Changes to a nanobody directed at Protein dpnD

The target is Protein dpnD from Arcobacteraceae, possibly a single domain of it: MYNQAELSILYELQEVNVKEADIEYILNRVKNRLSEKNVDIELEKIGYPKIFTSDYESQEEYDSLDFE

The starting nanobody, numbered sequentially along its chain, is: QVQLQESGGGTVQPGGSLKLSCSAAPEPGVFVYKMGWFRQAPGQEREFVAGINLIDGSTYYADSVKGRFTISRDNAMNAVYLQMNSVKAEDTAVYYCAALVRYREGGVRVTEAYWGQGTQVTVSS

A model of the two together, with the target as the first chain:
Amino acid sequence: MYNQAELSILYELQEVNVKEADIEYILNRVKNRLSEKNVDIELEKIGYPKIFTSDYESQEEYDSLDFE
Amino acid sequence: QVQLQESGGGTVQPGGSLKLSCSAAPEPGVFVYKMGWFRQAPGQEREFVAGINLIDGSTYYADSVKGRFTISRDNAMNAVYLQMNSVKAEDTAVYYCAALVRYREGGVRVTEAYWGQGTQVTVSS
Repeated sequence: MYNQAELSILYELQEVNVKEADIEYILNRVKNRLSEKNVDIELEKIGYPKIFTSDYESQEEYDSLDFE
Repeated sequence: QVQLQESGGGTVQPGGSLKLSCSAAPEPGVFVYKMGWFRQAPGQEREFVAGINLIDGSTYYADSVKGRFTISRDNAMNAVYLQMNSVKAEDTAVYYCAALVRYREGGVRVTEAYWGQGTQVTVSS
């Protein structure tokens, strides 16, 4: 059973048409180290483009504006 | 849509401790990816206190609370907690839980913020 963070990632992977077996593989690979960056690393290893880049590369020192 | 439920507010002595809780109950297809706490004292603007990224667990703190407050999460429940230690008079405020959610509508990612009703924390002798 996927937790809420894993379900969020699963949903994003489905929406960009990552194959179901590849989604299961990726989520297993990032078990206990889940992050959007780590998911992108695993995607690239198996031939998919990165999909979360703008979410973690757009860094501000402190980010209360994310709640707007 | 998501419903936020805050708890744990109350009165505490200076130097004391208090733990705030917030849970999010999102509708199907809506995912909470960040949660945090803001506070507002009378006559003041609402200010950020602490936040956590629910995907990767990264935490963020306002300078005024670093070393004294700790935000944590329960990944199974979309719940966050604010452990307030070494409280000061200036920590007196209404504390608001906030959540950032995302979902897709017509193939487009939508991000929205939701706010709790607030819980009063009062630091008094």

All structures and outcomes here come from computer prediction, and none from laboratory measurement.

1. The first variant has lysine in place of the binder's Tyr33, in CDR1, and aspartate in place of Leu100, in CDR3. Tyr33 has no steady contact with the target, while Leu100 rests on target Asp66 and Phe67. Predicted binding is improved, and this becomes the working design. Lys33 forms salt bridges with target Glu36 and Asp55, and Asp100 lies against Ser64 and Leu65, hydrogen bonding to the latter's backbone. A positive charge plausibly suits this acidic surface, though either change could account for the gain.

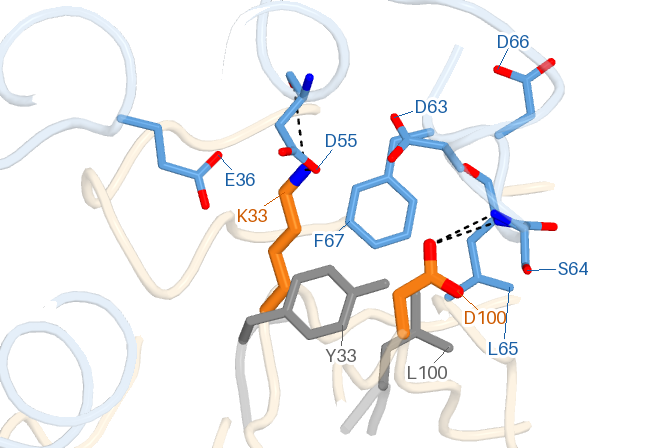
Lysine in place of Tyr33 and aspartate in place of Leu100, with old side chains gray, new ones orange, and target residues, including Glu36, Asp55 and Leu65, blue. These views use one predicted model apiece and draw its polar contacts as dashes; only those that persist from model to model count as bonds in the text.

2. Leucine goes in place of Lys33, which pairs with target Glu36 and Asp55, and tryptophan in place of CDR2's Tyr60, which lies on target Phe67. Predicted binding is essentially unchanged, so the working design stays. Leu33 only grazes target Ser8 and Glu36, while Trp60 settles against Asp63 and Leu65. Either the salt bridges are dispensable here or the larger ring makes up for them.

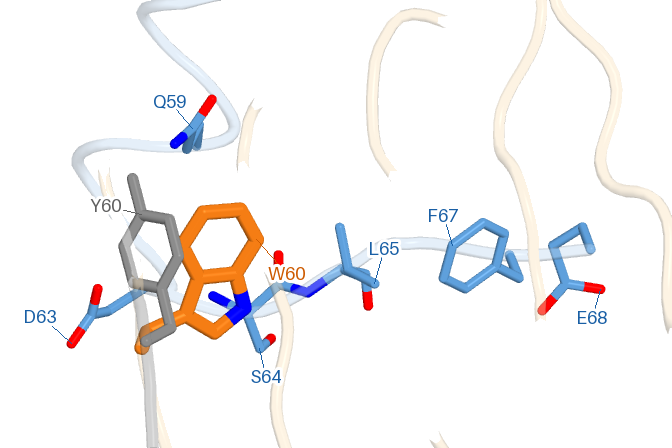
Tryptophan in place of Tyr60, with target Asp63, Leu65 and Phe67.

3. This variant has leucine in place of Ile55, in CDR2, and glycine in place of Arg104, in CDR3. Ile55 sits against target Ala5, Ile9, Ser35 and Glu36; Arg104 touches Tyr11 and Glu15 and forms a salt bridge with Glu12. By the model, the variant is far less likely to bind, and it is dropped. It cannot be placed reliably on the target. Both changes disturb existing contacts, and their effects cannot be separated here.

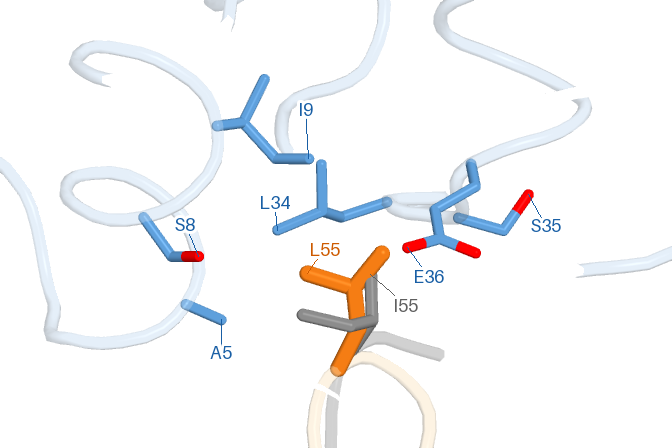
Leucine in place of Ile55, with target Ala5, Ile9, Ser35 and Glu36.

4. Leucine is tried in place of CDR2's Ile52, which just brushes target Phe67, with tryptophan in place of CDR3's Glu112, which has no steady target contact. The pair is predicted to be strongly deleterious and is set aside. No dependable pose emerges, and such sparse contacts do not explain why.

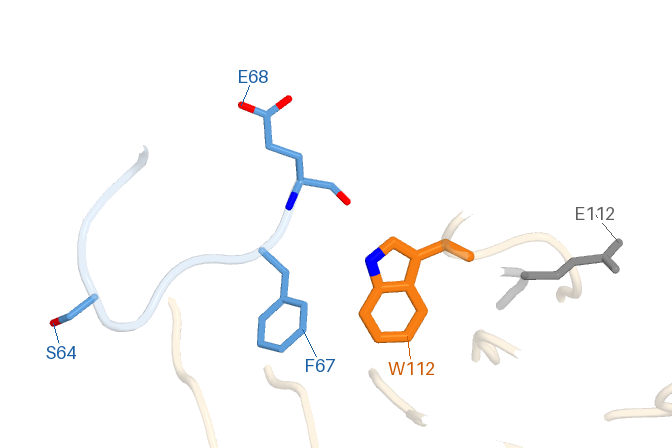
Tryptophan in place of Glu112, with target Ser64, Phe67 and Glu68.

5. Here isoleucine stands in place of CDR2's Leu54, which grazes target Ala5, and glutamate in place of Asp100, which contacts target Ser64 and the backbone of Leu65. The changes are predicted to be neutral, and neither is kept. Ile54 still grazes Ala5, and Glu100 only skims Leu65 and Phe67. The backbone hydrogen bond is gone, which suggests that it is not essential.

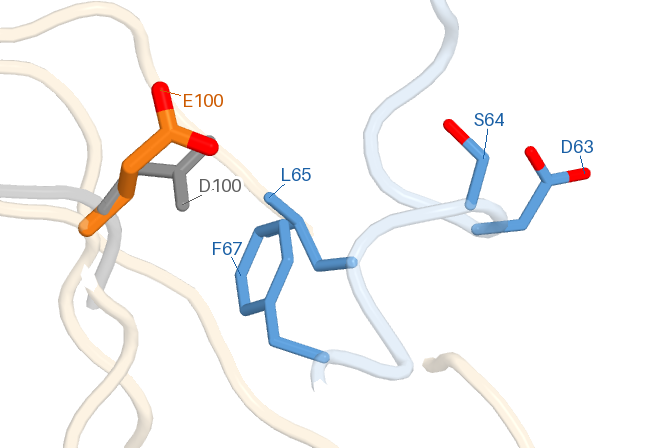
Glutamate in place of Asp100, with target Ser64, Leu65 and Phe67.

6. Tyrosine in place of Ile55 is combined with isoleucine in place of Ala98, in CDR3. Ile55 nestles against target Ala5, Ile9, Ser35 and Glu36, and Ala98 against Leu65. The variant comes out far behind in the prediction and is discarded. With no trustworthy pose, new contacts are unknown. Both side chains grow, so crowding at either site is a reasonable guess.

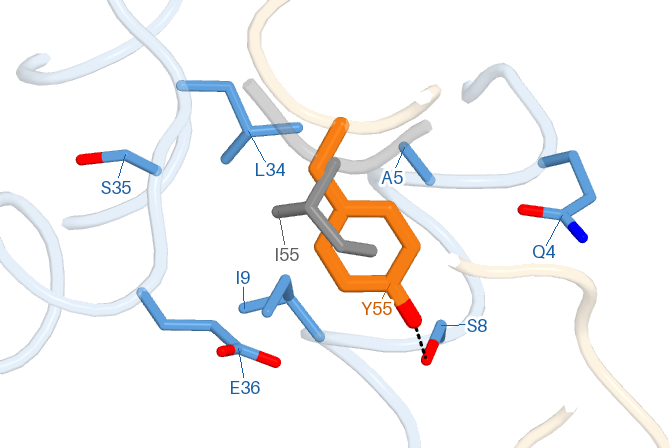
Tyrosine in place of Ile55, with target Ala5, Ile9, Leu34 and Ser35.

7. The changes are aspartate in place of Gly36, at the end of CDR1, and tryptophan in place of Ile52. Both original residues lightly touch target Phe67. Predicted binding is reduced, and the working design is retained. The binder shifts on the target, and neither new residue makes a steady contact. Added charge or bulk may sit poorly near the phenyl ring, or may disturb the nanobody's own packing.

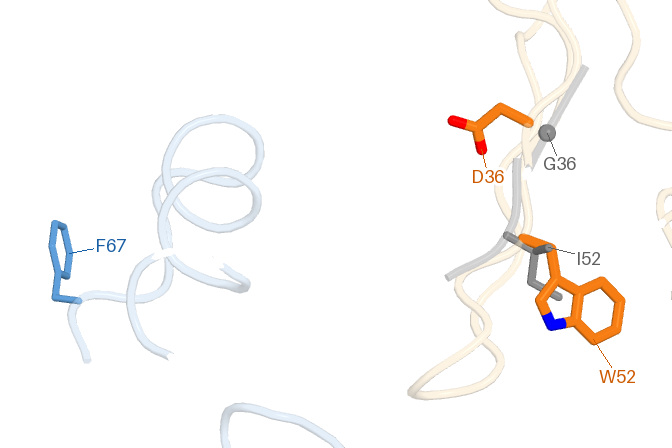
Aspartate in place of Gly36 and tryptophan in place of Ile52, with target Phe67.

8. A single change puts aspartate in place of Arg104, which lies along target Tyr11 and Glu15 and pairs with Glu12. This is predicted to be beneficial, and the variant becomes the working design. Asp104 itself has no steady target contact. The binder's Phe31 leaves target Leu7 and Ser8 for Glu12 and Glu15, and its Lys33 exchanges Asp55 for Glu12 as a salt-bridge partner. Removing the arginine may let these residues reach that part of the helix. A salt bridge, then, need not be the best use of a position.

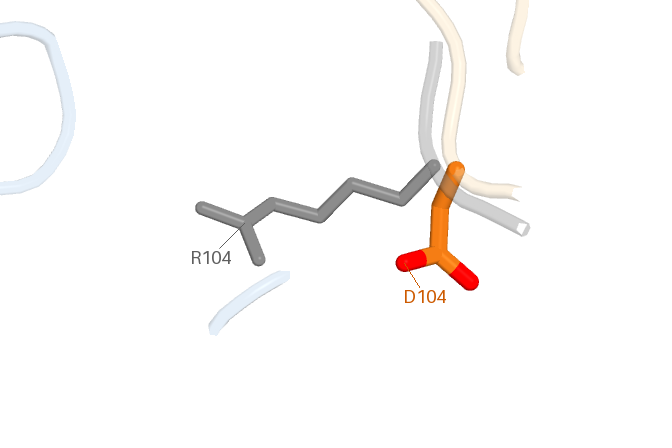
Aspartate in place of Arg104, with the old binder laid onto the new pose and no target residue close enough to be drawn.

9. Histidine goes in place of Lys33, now paired with target Glu12 and Glu36, and phenylalanine in place of Tyr60, which rests on target Phe67. Predicted binding is greatly reduced, with no reliable pose, and both changes are dropped. Histidine is shorter than lysine and mostly uncharged, so it would replace those salt bridges poorly. Yet variant 2 tolerates leucine here, so either the charge matters more in the present arrangement, or the ring shape or the lost Tyr60 hydroxyl is responsible.

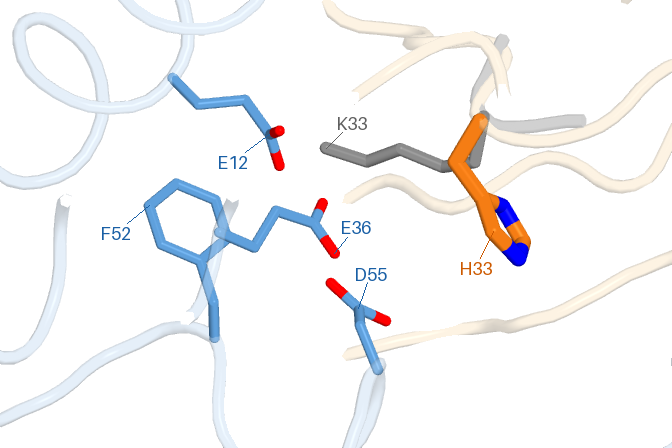
Histidine in place of Lys33, laid onto the earlier design's pose, with target Glu12, Glu36, Phe52 and Asp55.

10. This variant carries arginine in place of CDR1's Phe31 and glutamate in place of Gly36. Phe31 lies across target Tyr11, Glu12 and Glu15, and Gly36 brushes Phe67. The model makes it much less likely to bind, so it is not kept. No convincing complex forms. Arginine might seem suited to the glutamates, but it gives up a flat ring against the helix; alternatively, position 36 may not accept an acid, as variant 7 also hints.

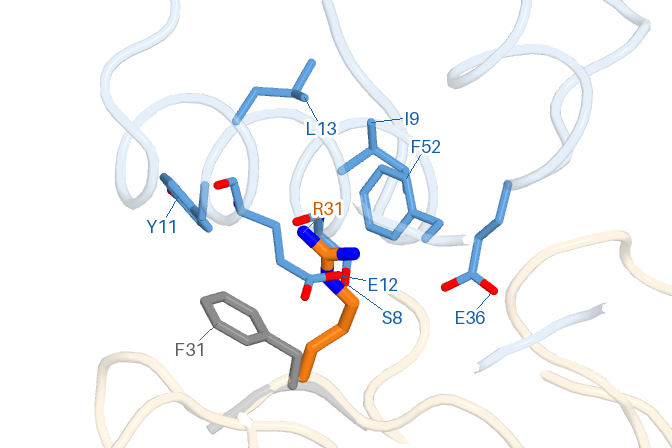
Arginine in place of Phe31, laid onto the earlier design's pose, with target Tyr11, Glu12 and Glu36.

11. Leucine in place of Phe31 comes with asparagine in place of Asp100. The phenyl ring covers target Tyr11, Glu12 and Glu15, while the aspartate touches Ser64 and hydrogen bonds to the Leu65 backbone. The prediction puts this variant far behind, without a settled pose, and the working design stands. Since position 100 tolerates glutamate in variant 5, suspicion leans toward the lost ring, although the lost charge could also matter.

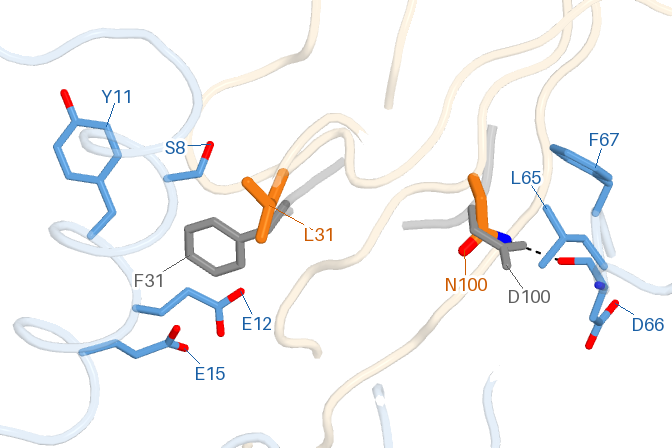
Leucine in place of Phe31 and asparagine in place of Asp100, with target Tyr11, Glu12, Glu15 and Leu65.

12. Leucine in place of Ile55 is now the only change. In the working design, Ile55 fits against target Ile9, Leu34, Ser35 and Glu36. The change is predicted to be severely deleterious and is rejected. The model finds no secure placement for the binder. Leucine matches isoleucine in size and hydrophobicity but branches one carbon farther out, so shape probably matters here. This change could also suffice to explain variant 3.

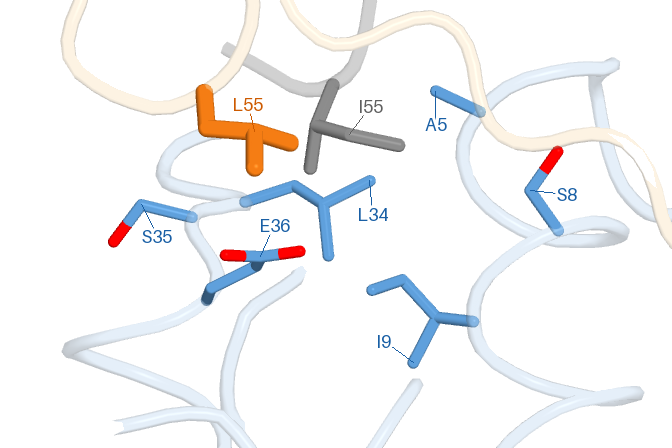
Leucine in place of Ile55, with target Ile9, Leu34, Ser35 and Glu36.

13. Isoleucine in place of Leu54, which skims target Ala5, is paired with tyrosine in place of CDR3's Arg109, which forms a salt bridge with target Glu12. Predicted binding is sharply reduced, and neither change carries forward. The pose is too uncertain to read. Because variant 5 tolerates Ile54, the likelier cause is the removal of a positive charge from an acidic patch.

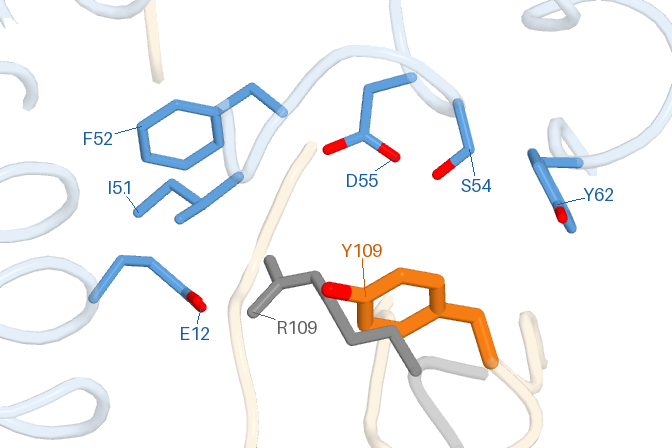
Tyrosine in place of Arg109, with target Glu12, Phe52 and Asp55.

14. This variant has leucine in place of Ile55 and glycine in place of its CDR2 neighbor Asp56. Ile55 contacts target Ile9 and Leu34 through Glu36, and Asp56 leans on Ser35. It is far less likely to bind, by the model, and is set aside. Again there is no dependable pose. Leu55 alone does as much, so we learn only that a flexible glycine next door does not rescue it.

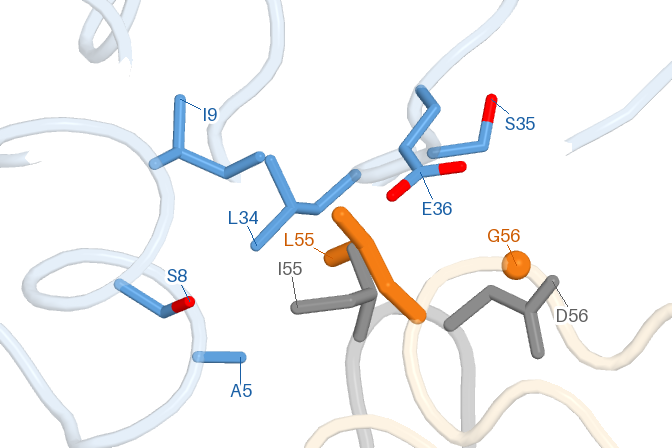
Leucine in place of Ile55 and glycine in place of Asp56, with target Ile9, Leu34 and Ser35.

15. Two CDR2 changes put alanine in place of Gly51, which grazes target Phe67, and arginine in place of Asp56, which touches target Ser35. The result trails far behind in the prediction, with no credible pose, and is dropped. The methyl group may lack room, or the long arginine may fit badly beside Ser35. Adding positive charge evidently does not guarantee a gain against an acidic target.

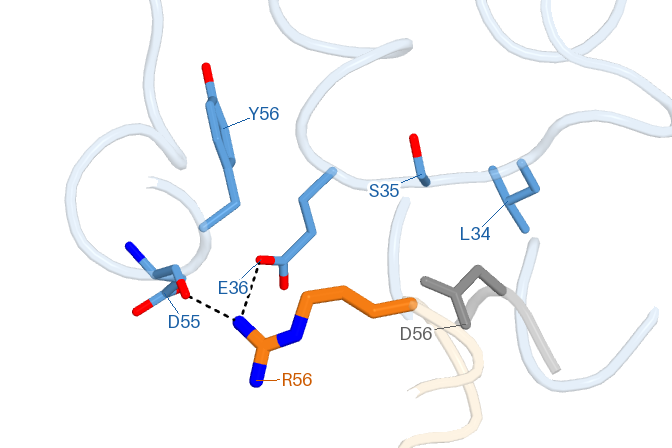
Arginine in place of Asp56, with target Ser35, Glu36 and Asp55.

16. Proline goes in place of Ala99, a CDR3 residue that only brushes target Leu65. A large loss of binding is predicted, so the alanine stays. The complex cannot be modelled reliably. Proline restricts the backbone and lacks an amide hydrogen, so it may distort the base of CDR3 and misplace the contacting residues beyond it.

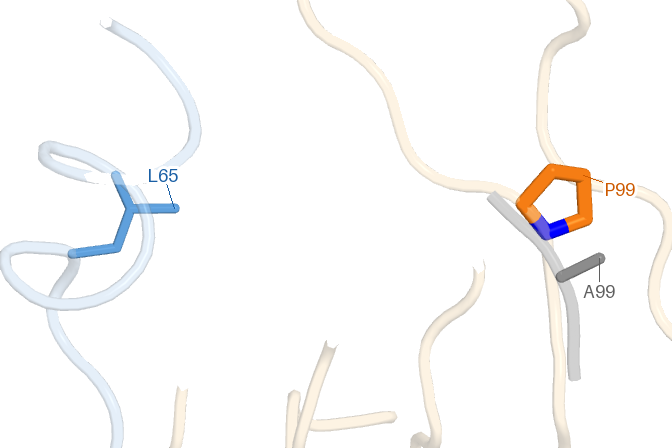
Proline in place of Ala99, with target Leu65.

17. Lysine in place of Tyr60, which rests on target Phe67, comes with tyrosine in place of Asp104, which has no steady target contact. Predicted binding is greatly improved, and this becomes the working design. The pose shifts: Lys60 lies against target Tyr62, and Tyr104 hydrogen bonds to Glu12 while covering Glu12, Glu15 and Val16. The binder's Ala98 and Asp100 now meet target Phe67, and its Arg109 gains a salt bridge with Glu36, while its Asn75 loses a backbone hydrogen bond to target Gln4. Tyrosine plausibly suits the helix by offering both a broad ring and a hydrogen-bond donor, and lysine may suit the acidic tail, but their shares of the gain are unknown.

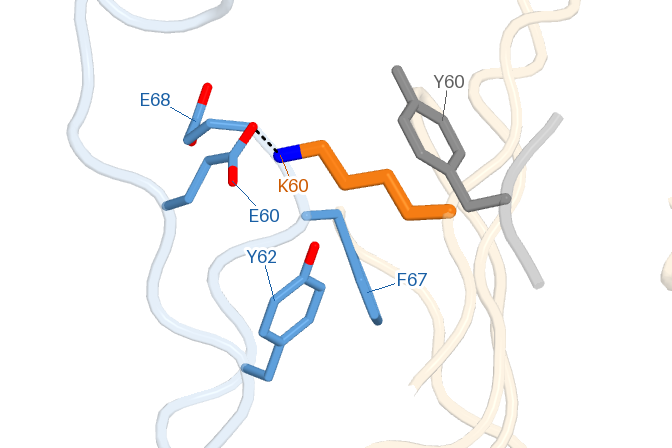
Lysine in place of Tyr60, with target Glu60, Tyr62, Phe67 and Glu68.

Variant 17 is the best design overall, far ahead of the start in the prediction and with a confidently modelled interface. It differs from the start by Lys33, Lys60, Asp100 and Tyr104: QVQLQESGGGTVQPGGSLKLSCSAAPEPGVFVKKMGWFRQAPGQEREFVAGINLIDGSTKYADSVKGRFTISRDNAMNAVYLQMNSVKAEDTAVYYCAADVRYYEGGVRVTEAYWGQGTQVTVSS

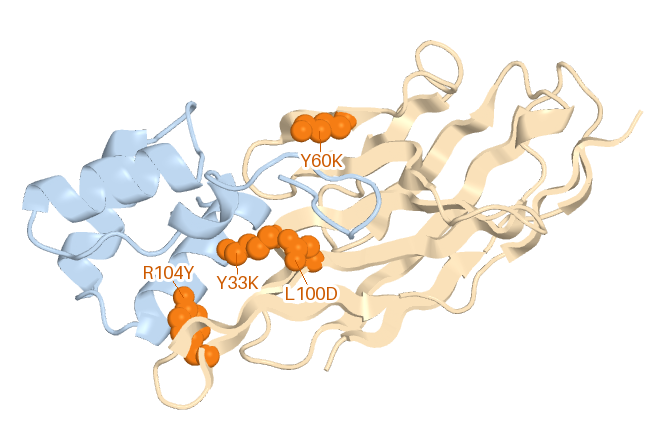
The whole final complex, with the target pale blue, the binder pale orange and the side chains that differ from the start as orange spheres.

Against this target, the predictions favor positive side chains at the acidic center: binder Lys33, Arg102 and Arg109 together engage target Glu12, Glu36 and Asp55. They favor aromatic rings on the helix from target Tyr11 to Val16, supplied by binder Phe31 and Tyr104. The most direct evidence is for isoleucine at binder position 55, against target Ile9, Leu34 and Ser35, where even leucine is disfavored. In the target's tail, Tyr62 meets binder Lys60, and Phe67 is held by binder Lys34, Phe38, Ala98 and Asp100.

The predictions also argue against proline at binder position 99 and against restoring arginine at 104. Less certainly, since these changes come in pairs, they discourage replacing the binder's Phe31, Ile52 or Arg109, or enlarging its Gly36, Gly51 or Ala98.